The binder covered a stretch of β-strands on the target, together with a helical patch to one side and a loop near the C-terminus. It was a highly charged surface, studded with arginines and acidic residues. The target was a SmpA / OmlA family protein from Hymenobacteraceae, and the design was a 63-residue minibinder that faced it with its third and fourth helices.

Target sequence: MYAKVGCCNFEVREPQMKTYYFYTLLLMLLLGCADPARIEGFDSDKWQQDKRGCQGQRSTMVKEFDGIRRELYGRPEEEVKDILGKPDAEQLMRRGQRVFIYYFEPGSHCNERNKLSEANRAEVRFNALSKVSEITYLRPLPVSN

Starting binder: PEYEKYLAGEAFQAMPEKVRQRLRRFKEPLDYYREHGDRERFEETFRQMRNRYEEYKEEYVDQ

A model of the two together, with the target as the first chain:
């Protein structure tokens, strides 16, 4: 028999519980899944469906991305992956800092898996504590008049 | 503008060409944001430029 618990399913029976069932249930709750990080106003699923920006959908989301960029600061790598998905590319910088690359638009990277292209992109830089510290665009995003 | 000073000093000229080019790339977005009055993005971008400059100076110049 299953009981619904957030993002994880547990099977719970309502007979008289033995002590080891109680500890097993507690352990499963402690090992339970956290909901993936999300930012209000950003459609993470729509963003992630356009892998590496190659379907053109991310290019329609540039202002939406820019509008939430500040919400990304201080987040660990796992939360960034929850929100933006797998990075399209990664770079390991000196001093152990990592950069996640997310393309906004199609480019030659769509045909060559191991090469960066000149397509516009966001570069999400993590500091030595693996927290987002900088977000840089390859080219400036247009400002609204 | 203040950010152009970082591209003209003795410390900058002592850096390898590869990292000098990385610093020069900041000029375009800084000019753009300044000209369009986007103070928030200008300040953010300038801070990023200063951070890169100090890292390269420590790594390649202040040895």
């Amino acid at each position: 028999m299953y009981a619904k618990v957030g993002c994880c399913n547990f099977e719970v029976r309502e007979p008289q519980m033995k002590t080891y069932y109680f500890y097993t249930l507690l352990l499963m709750l402690l090992l339970g899944c956290a909901d993936p990080a999300r930012i209000e106003g950003f459609d993470s699923d729509k963003w992630q469906q356009d892998k590496r920006g190659c379907q053109g959908q991310r290019s329609t989301m540039v202002k939406e991305f820019d509008g939430i960029r500040r919400e990304l600061y201080g987040r660990p790598e796992e939360e960034v992956k929850d929100i933006l998905g797998k990075p399209d590319a990664e770079q390991l910088m000196r001093r152990g800092q990592r950069v996640f690359i997310y393309y906004f638009e199609p480019g030659s990277h769509c045909n060559e898996r191991n090469k960066l292209s000149e397509a516009n992109r966001a570069e999400v830089r993590f500091n030595a504590l693996s927290k987002v510290s900088e977000i840089t665009y390859l080219r400036p995003l247009p400002v609204s008049n | 503008p203040e950010y152009e000073k970082y591209l003209a000093g003795e410390a900058f000229q002592a850096m390898p060409e590869k990292v000098r080019q990385r610093l020069r790339r900041f000029k375009e977005p800084l000019d753009y944001y300044r000209e369009h009055g986007d103070r928030e993005r200008f300040e953010e971008t300038f801070r990023q430029m200063r951070n890169r400059y100090e890292e390269y100076k420590e790594e390649y110049v202040d040895q």

Every structure here was computed, and every statement about binding rests on a predicted score for the interface, not on a measurement. Each variant was made from, and compared with, the best design so far, called the parent sequence. Mutations were always in the binder.

The first variant, N51→Q in helix 4, ranked worse than the starting design. N51 had made a hydrogen bond to E134 on a target strand. Glutamine offers the same amide one carbon farther out, which may have spoiled the geometry, but the variant had no reliable pose in which to check that.

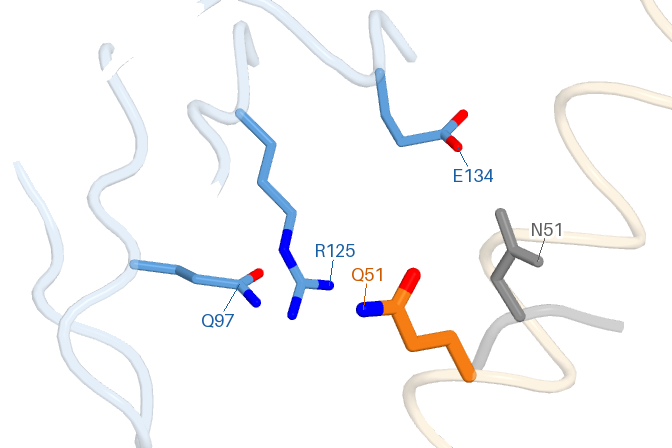
N51→Q near target Q97, R125 and E134, with the old side chain in gray, the new one in orange and target residues in blue. The close-ups each come from a single predicted structure, whose polar contacts are dashed; the text follows the consensus of the predictions, so the two can differ.

Y33→K, in helix 3, was predicted to be very damaging. The tyrosine had rested against P140 in the target's loop, and with lysine the complex could not be modelled with confidence. An aromatic ring gives proline a flat face to lie on, which a flexible, charged chain probably could not supply.

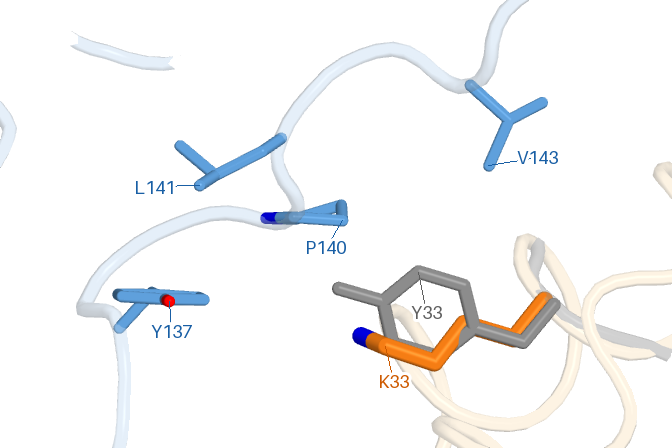
Y33→K laid onto the parent's pose, with target Y137, P140, L141 and V143.

E40→Y, in helix 4, was predicted to be tolerated, ranking about level with the parent sequence. The glutamate had formed salt bridges with R69 and R70 on the target's helical patch, while the tyrosine lay against R70. Packing a ring on arginine may have made up for the lost charge pairs. With no gain, E40 stayed.

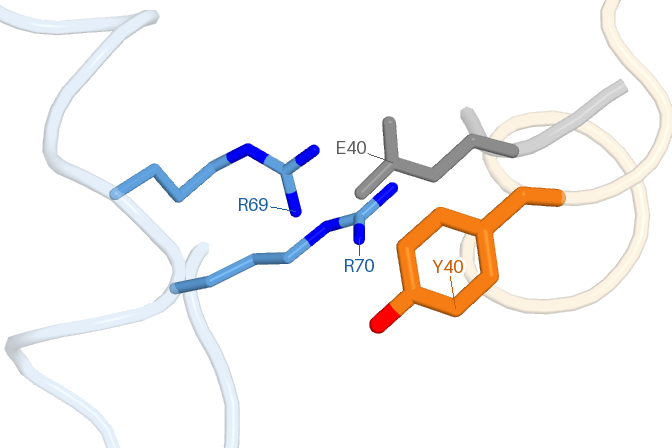
E40→Y with target R69 and R70.

Next door, R41→Q made predicted binding much weaker. The arginine had paired with target D66 and packed against R69, despite sharing its charge. Glutamine removed that possible repulsion but could not form the salt bridge, and no dependable pose emerged. The pairing with D66 seems to have been worth more than the nearby positive charge cost.

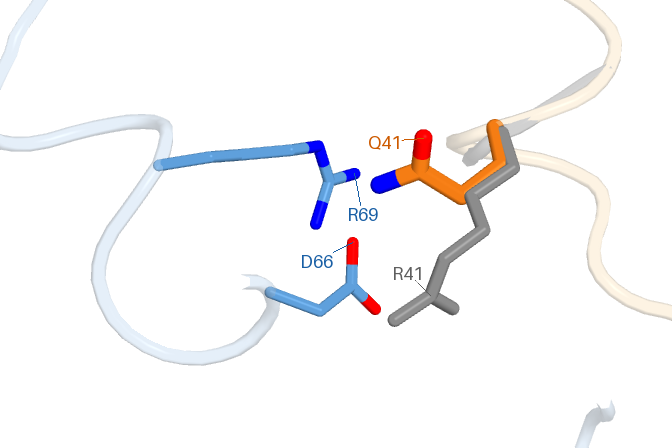
R41→Q laid onto the parent's pose, with target D66 and R69.

A variant combining A11→F in helix 2 with F26→Y in helix 3 was superior by the score and became the parent sequence. Position 11 made no consistent contact with the target before or after. Position 26 went from having none to just brushing target T136, while binder Y32 and H36 lost their hold on target V143. These contacts hardly explain the gain, and neither mutation can be credited alone.

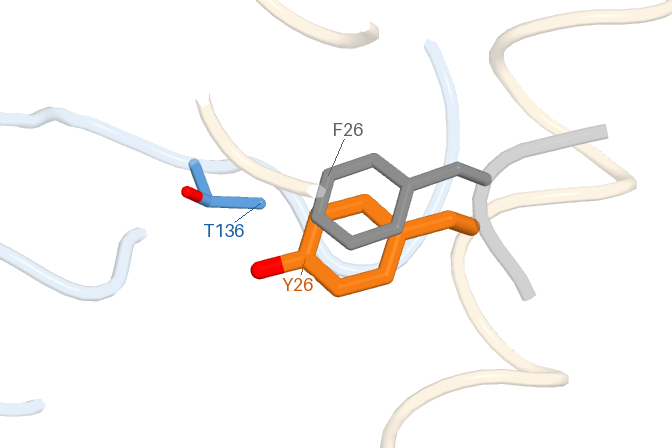
F26→Y with target T136.

P29→A, in helix 3, ranked far better and was carried forward. Alanine packed on target P140 just as proline had, so the interface changes lay elsewhere. Binder R22 gained a salt bridge to target E123, and Y26 settled onto T136. Binder R25 exchanged one like-charged neighbor, R121, for another, R139, while E28 left R139 and E40 lost its bridge to R69. Proline lacks the backbone NH that a helix uses for hydrogen bonding, so alanine may have let helix 3 take a more regular shape and seat itself better.

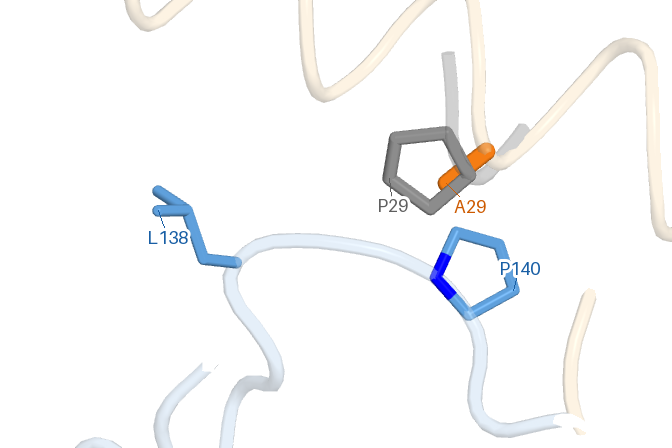
P29→A with target L138 and P140.

M15→F, in a binder loop, left predicted binding essentially unchanged. Neither side chain made steady contact with the target, which fits the indifferent result. The methionine was kept.

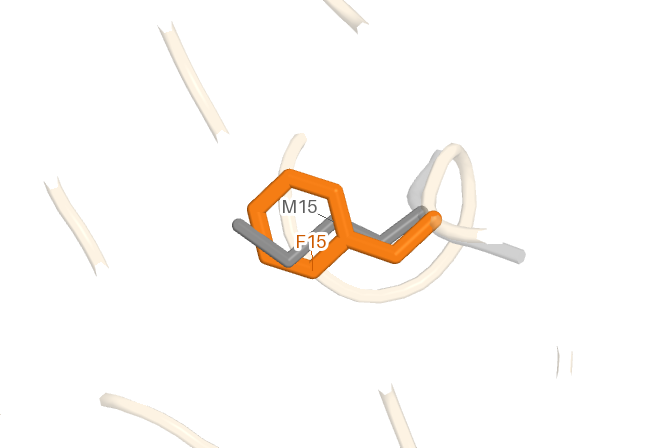
M15→F, with no target residue close enough to be drawn.

Together, R25→F in helix 3 and E55→Q in helix 4 were far inferior by the score. R25 had bridged to E118 and packed on L138 in the target's loops, whereas phenylalanine lay against R139 and P140. E55 had paired with R125 on the strands, whereas glutamine only packed on M93. The binder shifted, with R22 switching from target E123 to E118 and Y26 leaving T136. Removing two charge pairs at opposite ends of the interface plausibly unsettled the pose, though their shares cannot be separated.

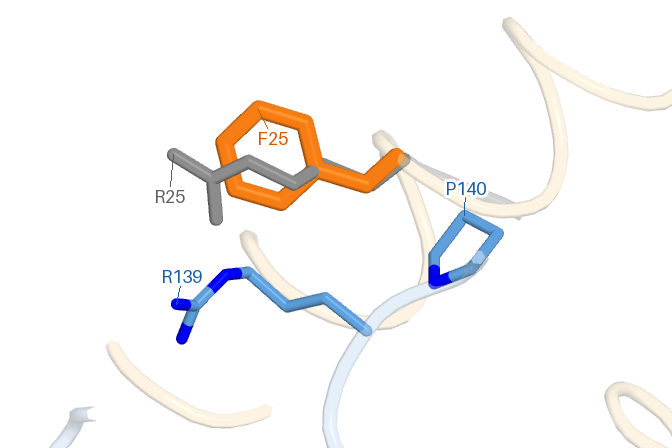
R25→F with target R139 and P140, the old binder laid onto the new pose.

The triple mutation Y32→F, N51→R and E55→D was predicted to be advantageous, and all three entered the parent sequence. In helix 3, F32 kept the tyrosine's packing on target P140. In helix 4, R51 replaced a hydrogen bond to E134 with a salt bridge and packed against both E134 and the like-charged R125. D55 kept the bridge to R125, added one to R94, and packed on M93 and R94. Binder R52 also changed partners, leaving E134 to pair with E123 and lie against M93. The fuller network of opposite charges across the strands is a likely source of the gain, although no mutation was tested separately.

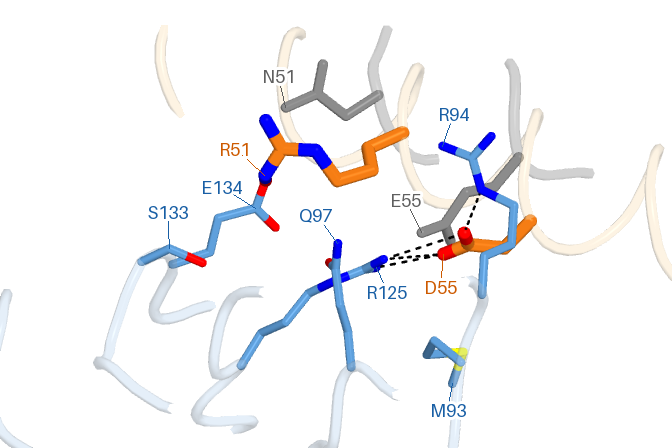
E55→D and N51→R with target M93, R94, R125, E134 and their neighbors.

Pairing R52→D with the reversion D55→E, both in helix 4, gave much weaker predicted binding. D52 formed a salt bridge to target R125 but gave up the arginine's contacts with E123 and M93. E55 still packed on M93, yet bridged to neither R94 nor R125. Farther along the helix, binder Q48 lost its hydrogen bonds to target T136 and the backbone of I135. Turning a repulsion with R125 into an attraction looks sensible in isolation, but here it came with the loss of much of the surrounding network.

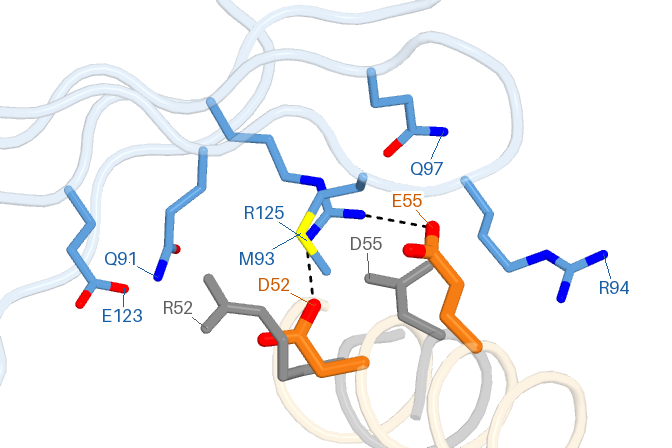
D55→E and R52→D with target M93, R94, E123, R125 and their neighbors.

R25→K in helix 3, made with E58→T near the end of helix 4, ranked far worse. Lysine stayed against target L138 and close to the positive R139, but lost the salt bridge to E118. Threonine only grazed R94, on which the glutamate had packed. Binder Y26 also came off T136, and Q48 lost its backbone hydrogen bond. Arginine's reach and broad charged tip may matter at position 25, though the shorter, neutral residue at 58 could equally be responsible.

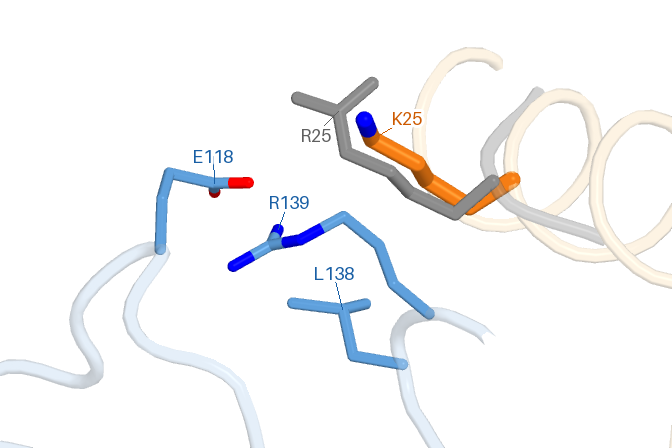
R25→K with target E118, L138 and R139.

The helix 4 mutations Q48→L and E54→I were predicted to be highly damaging. Leucine retained the packing on target E134 and T136, but could not make glutamine's hydrogen bonds to T136 and the I135 backbone. Position 54 went from a faint contact with R94 to none that persisted, and the pose moved. Q48 had far more contacts to lose, making it the likelier cause: exposed backbone on a strand favors a polar partner.

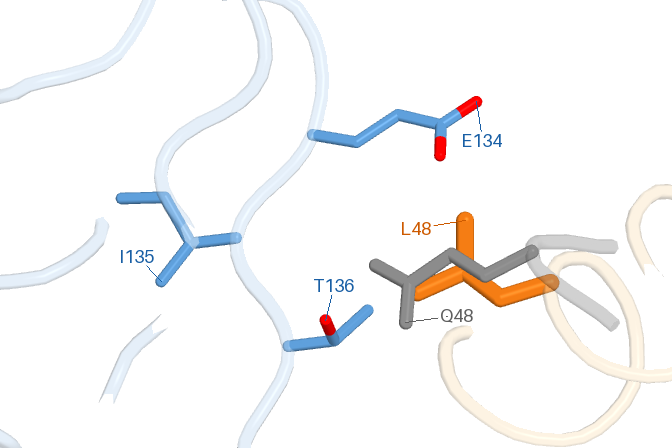
Q48→L with target E134, I135 and T136.

Y26→S with the reversion F32→Y, both in helix 3, was inferior by the score. Serine lost the tyrosine's contact with target T136, while position 32 packed on P140 with either ring. Binder Q48 also lost its bond to the I135 backbone, which binder E44 took up. The missing bulk at 26 is the more visible explanation, but a cost from the restored hydroxyl at 32 cannot be excluded.

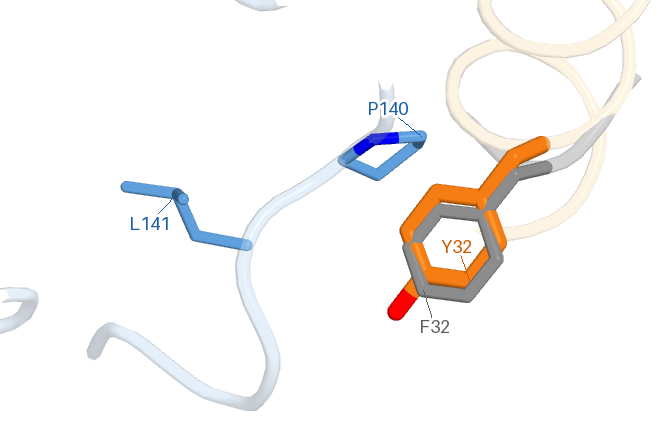
F32→Y with target P140 and L141.

Predicted binding was much weaker for E44→R combined with R51→N, both in helix 4. E44 had bridged to target R69 and hydrogen-bonded to Y73. Arginine found D66 instead, but put a positive charge against R69. N51 went back to a lone hydrogen bond with E134, and as the binder shifted, both Y26 and Q48 lost interactions with T136. Charge matching appears to have suffered in two places at once.

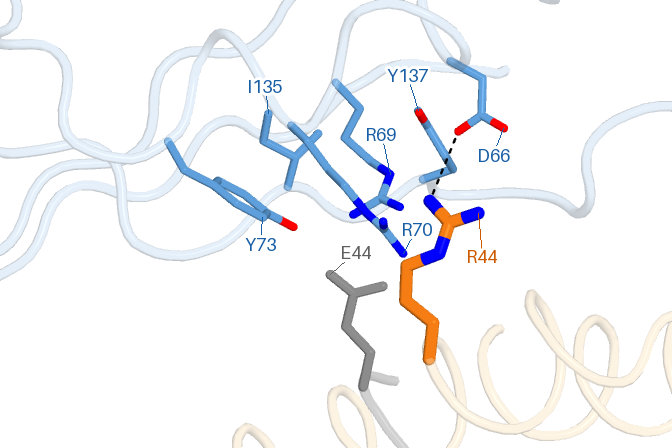
E44→R with target D66, R69, R70, Y73, I135 and Y137.

Another helix 4 variant, Q48→R with R52→Q, was far inferior by the score. R48 still packed on target E134 and T136, but lacked the glutamine's hydrogen bonds and sat near the like-charged R125. Q52 made no lasting contact, forfeiting E123 and M93. As with leucine at 48, the packing survived and the hydrogen bonds did not, which suggests those bonds matter, though both variants carried a second mutation.

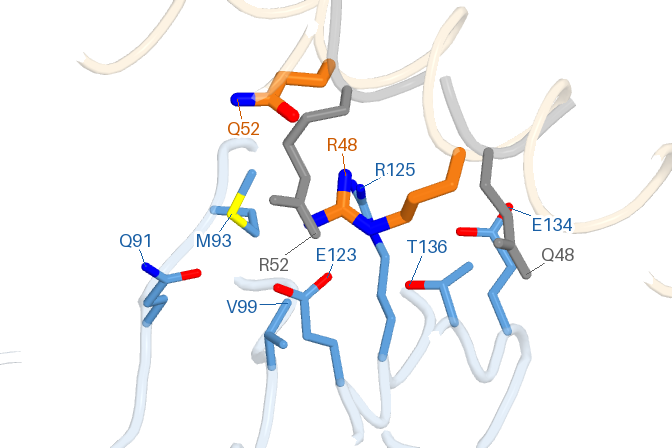
Q48→R and R52→Q with target M93, E123, R125, E134, T136 and their neighbors.

R22→H in helix 3, along with D55→L and E58→N in helix 4, ranked much worse. R22 had paired with target E123 and packed on L138, whereas histidine hydrogen-bonded to the L138 backbone. L55 had only a glancing contact with R125 in place of two salt bridges, and N58 scarcely reached R94. The pose changed, bringing binder R25 and Y26 onto P140 and away from E118 and T136. The new loop contacts apparently could not offset the lost charge pairs.

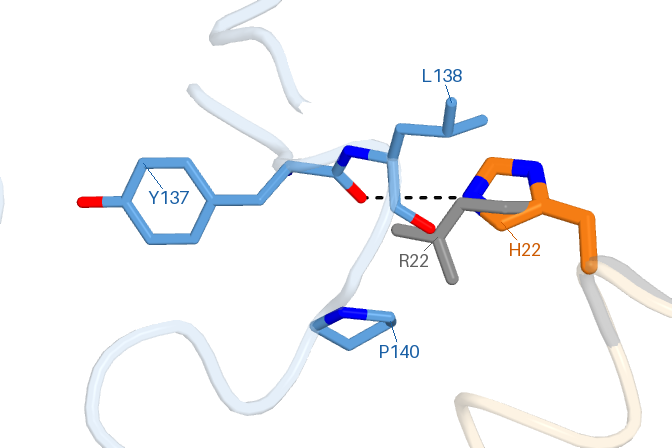
R22→H with target Y137, L138 and P140, the old binder laid onto the new pose.

Y33→F in helix 3, with D55→F and E58→K in helix 4, was predicted to be severely damaging. No trustworthy pose was obtained, so the new contacts are unknown. Position 33 kept a ring that could in principle meet target P140. The other two mutations removed the acid that paired with R94 and R125 and introduced a positive charge where E58 had lain on R94, which makes them the stronger suspects.

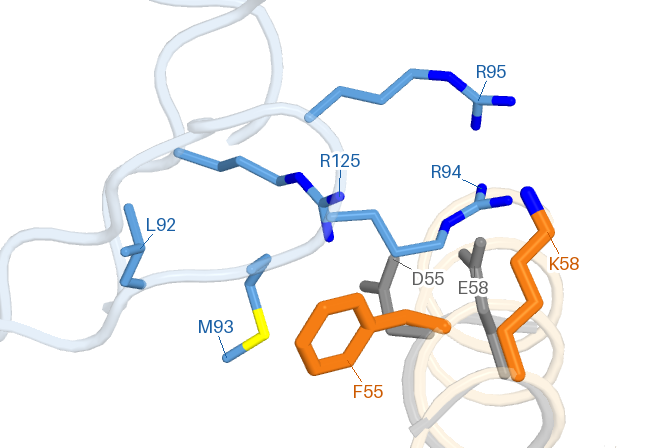
D55→F and E58→K laid onto the parent's pose, with target M93, R94, R125 and their neighbors.

On its own, E58→D ranked worse. Aspartate formed a salt bridge with target R94, where glutamate had only packed, while binder E44 lost its hydrogen bond to Y73. The contacts do not clearly account for the drop. Glutamate's longer chain or greater helix propensity may have been worth more than the added bridge.

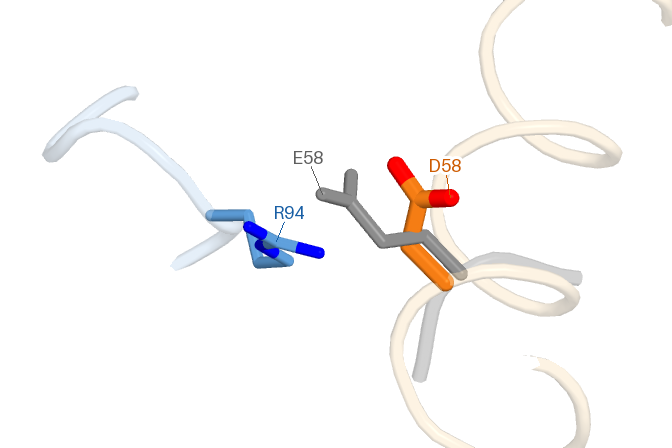
E58→D with target R94.

R25→Q and Y26→K in helix 3, together with E44→A in helix 4, made predicted binding far weaker. Q25 stayed on target L138 but held E118 by a hydrogen bond in place of a salt bridge. K26 merely skimmed E123, T136 and Y137, and A44 lost both R69 and Y73. The binder moved, and its Q48 no longer bonded to the I135 backbone. Several interactions weakened together, so the loss cannot be assigned to one.

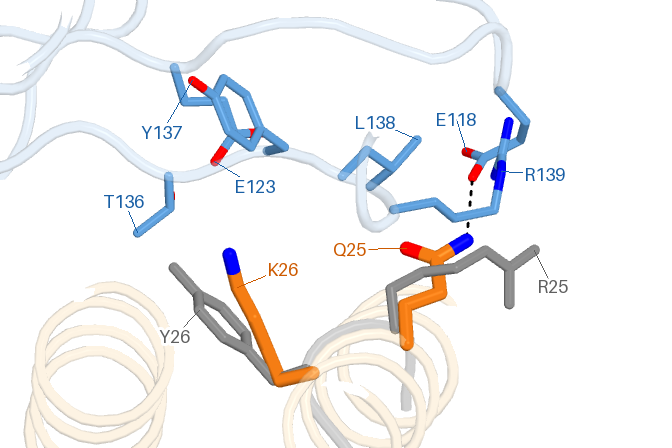
R25→Q and Y26→K with target E118, E123, T136, L138 and their neighbors.

The best design overall carried A11→F, F26→Y, P29→A, Y32→F, N51→R and E55→D. It ranked far better than the start and had a confidently predicted interface.

Final binder: PEYEKYLAGEFFQAMPEKVRQRLRRYKEALDFYREHGDRERFEETFRQMRRRYEDYKEEYVDQ

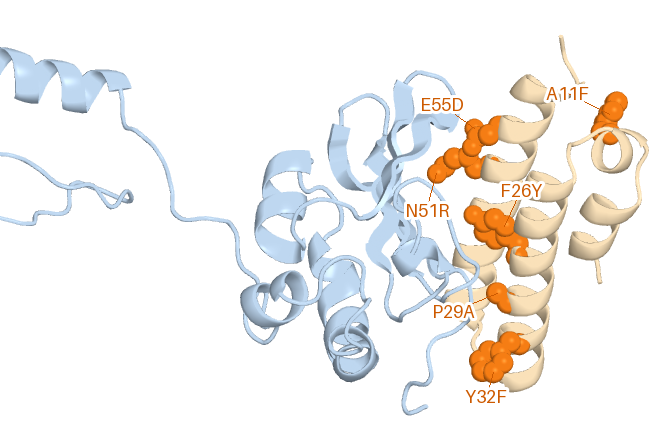
The final complex, with the target in pale blue, the binder in pale orange and side chains that differ from the start as orange spheres.

For this target, the predictions favored aromatic packing on the loop and carefully placed polar residues elsewhere. In binder helix 3, that meant rings at 32 and 33 against target P140, tyrosine at 26 on T136, and arginines at 22 and 25 reaching E123 and E118. Alanine in place of proline at 29 was the one gain traceable to a single mutation.

In binder helix 4, the predictions favored R41 opposite target D66, E44 opposite R69 and Y73, and Q48 hydrogen-bonded to T136 and the I135 backbone. Beyond these, R51 and R52 met the target's acids E134 and E123, D55 met R94 and R125, and E58 lay on R94. Binder positions 15 and 40 showed some latitude. Many of these preferences came from combined mutations and are less certain residue by residue.

The predictions argued against lysine at 33, against losing the hydrogen bonds at 48, and against neutralizing or reversing the paired charges, even to relieve a nearby repulsion. They also advised caution with swaps that look conservative, since both N51→Q and E58→D ranked worse for a difference of one carbon.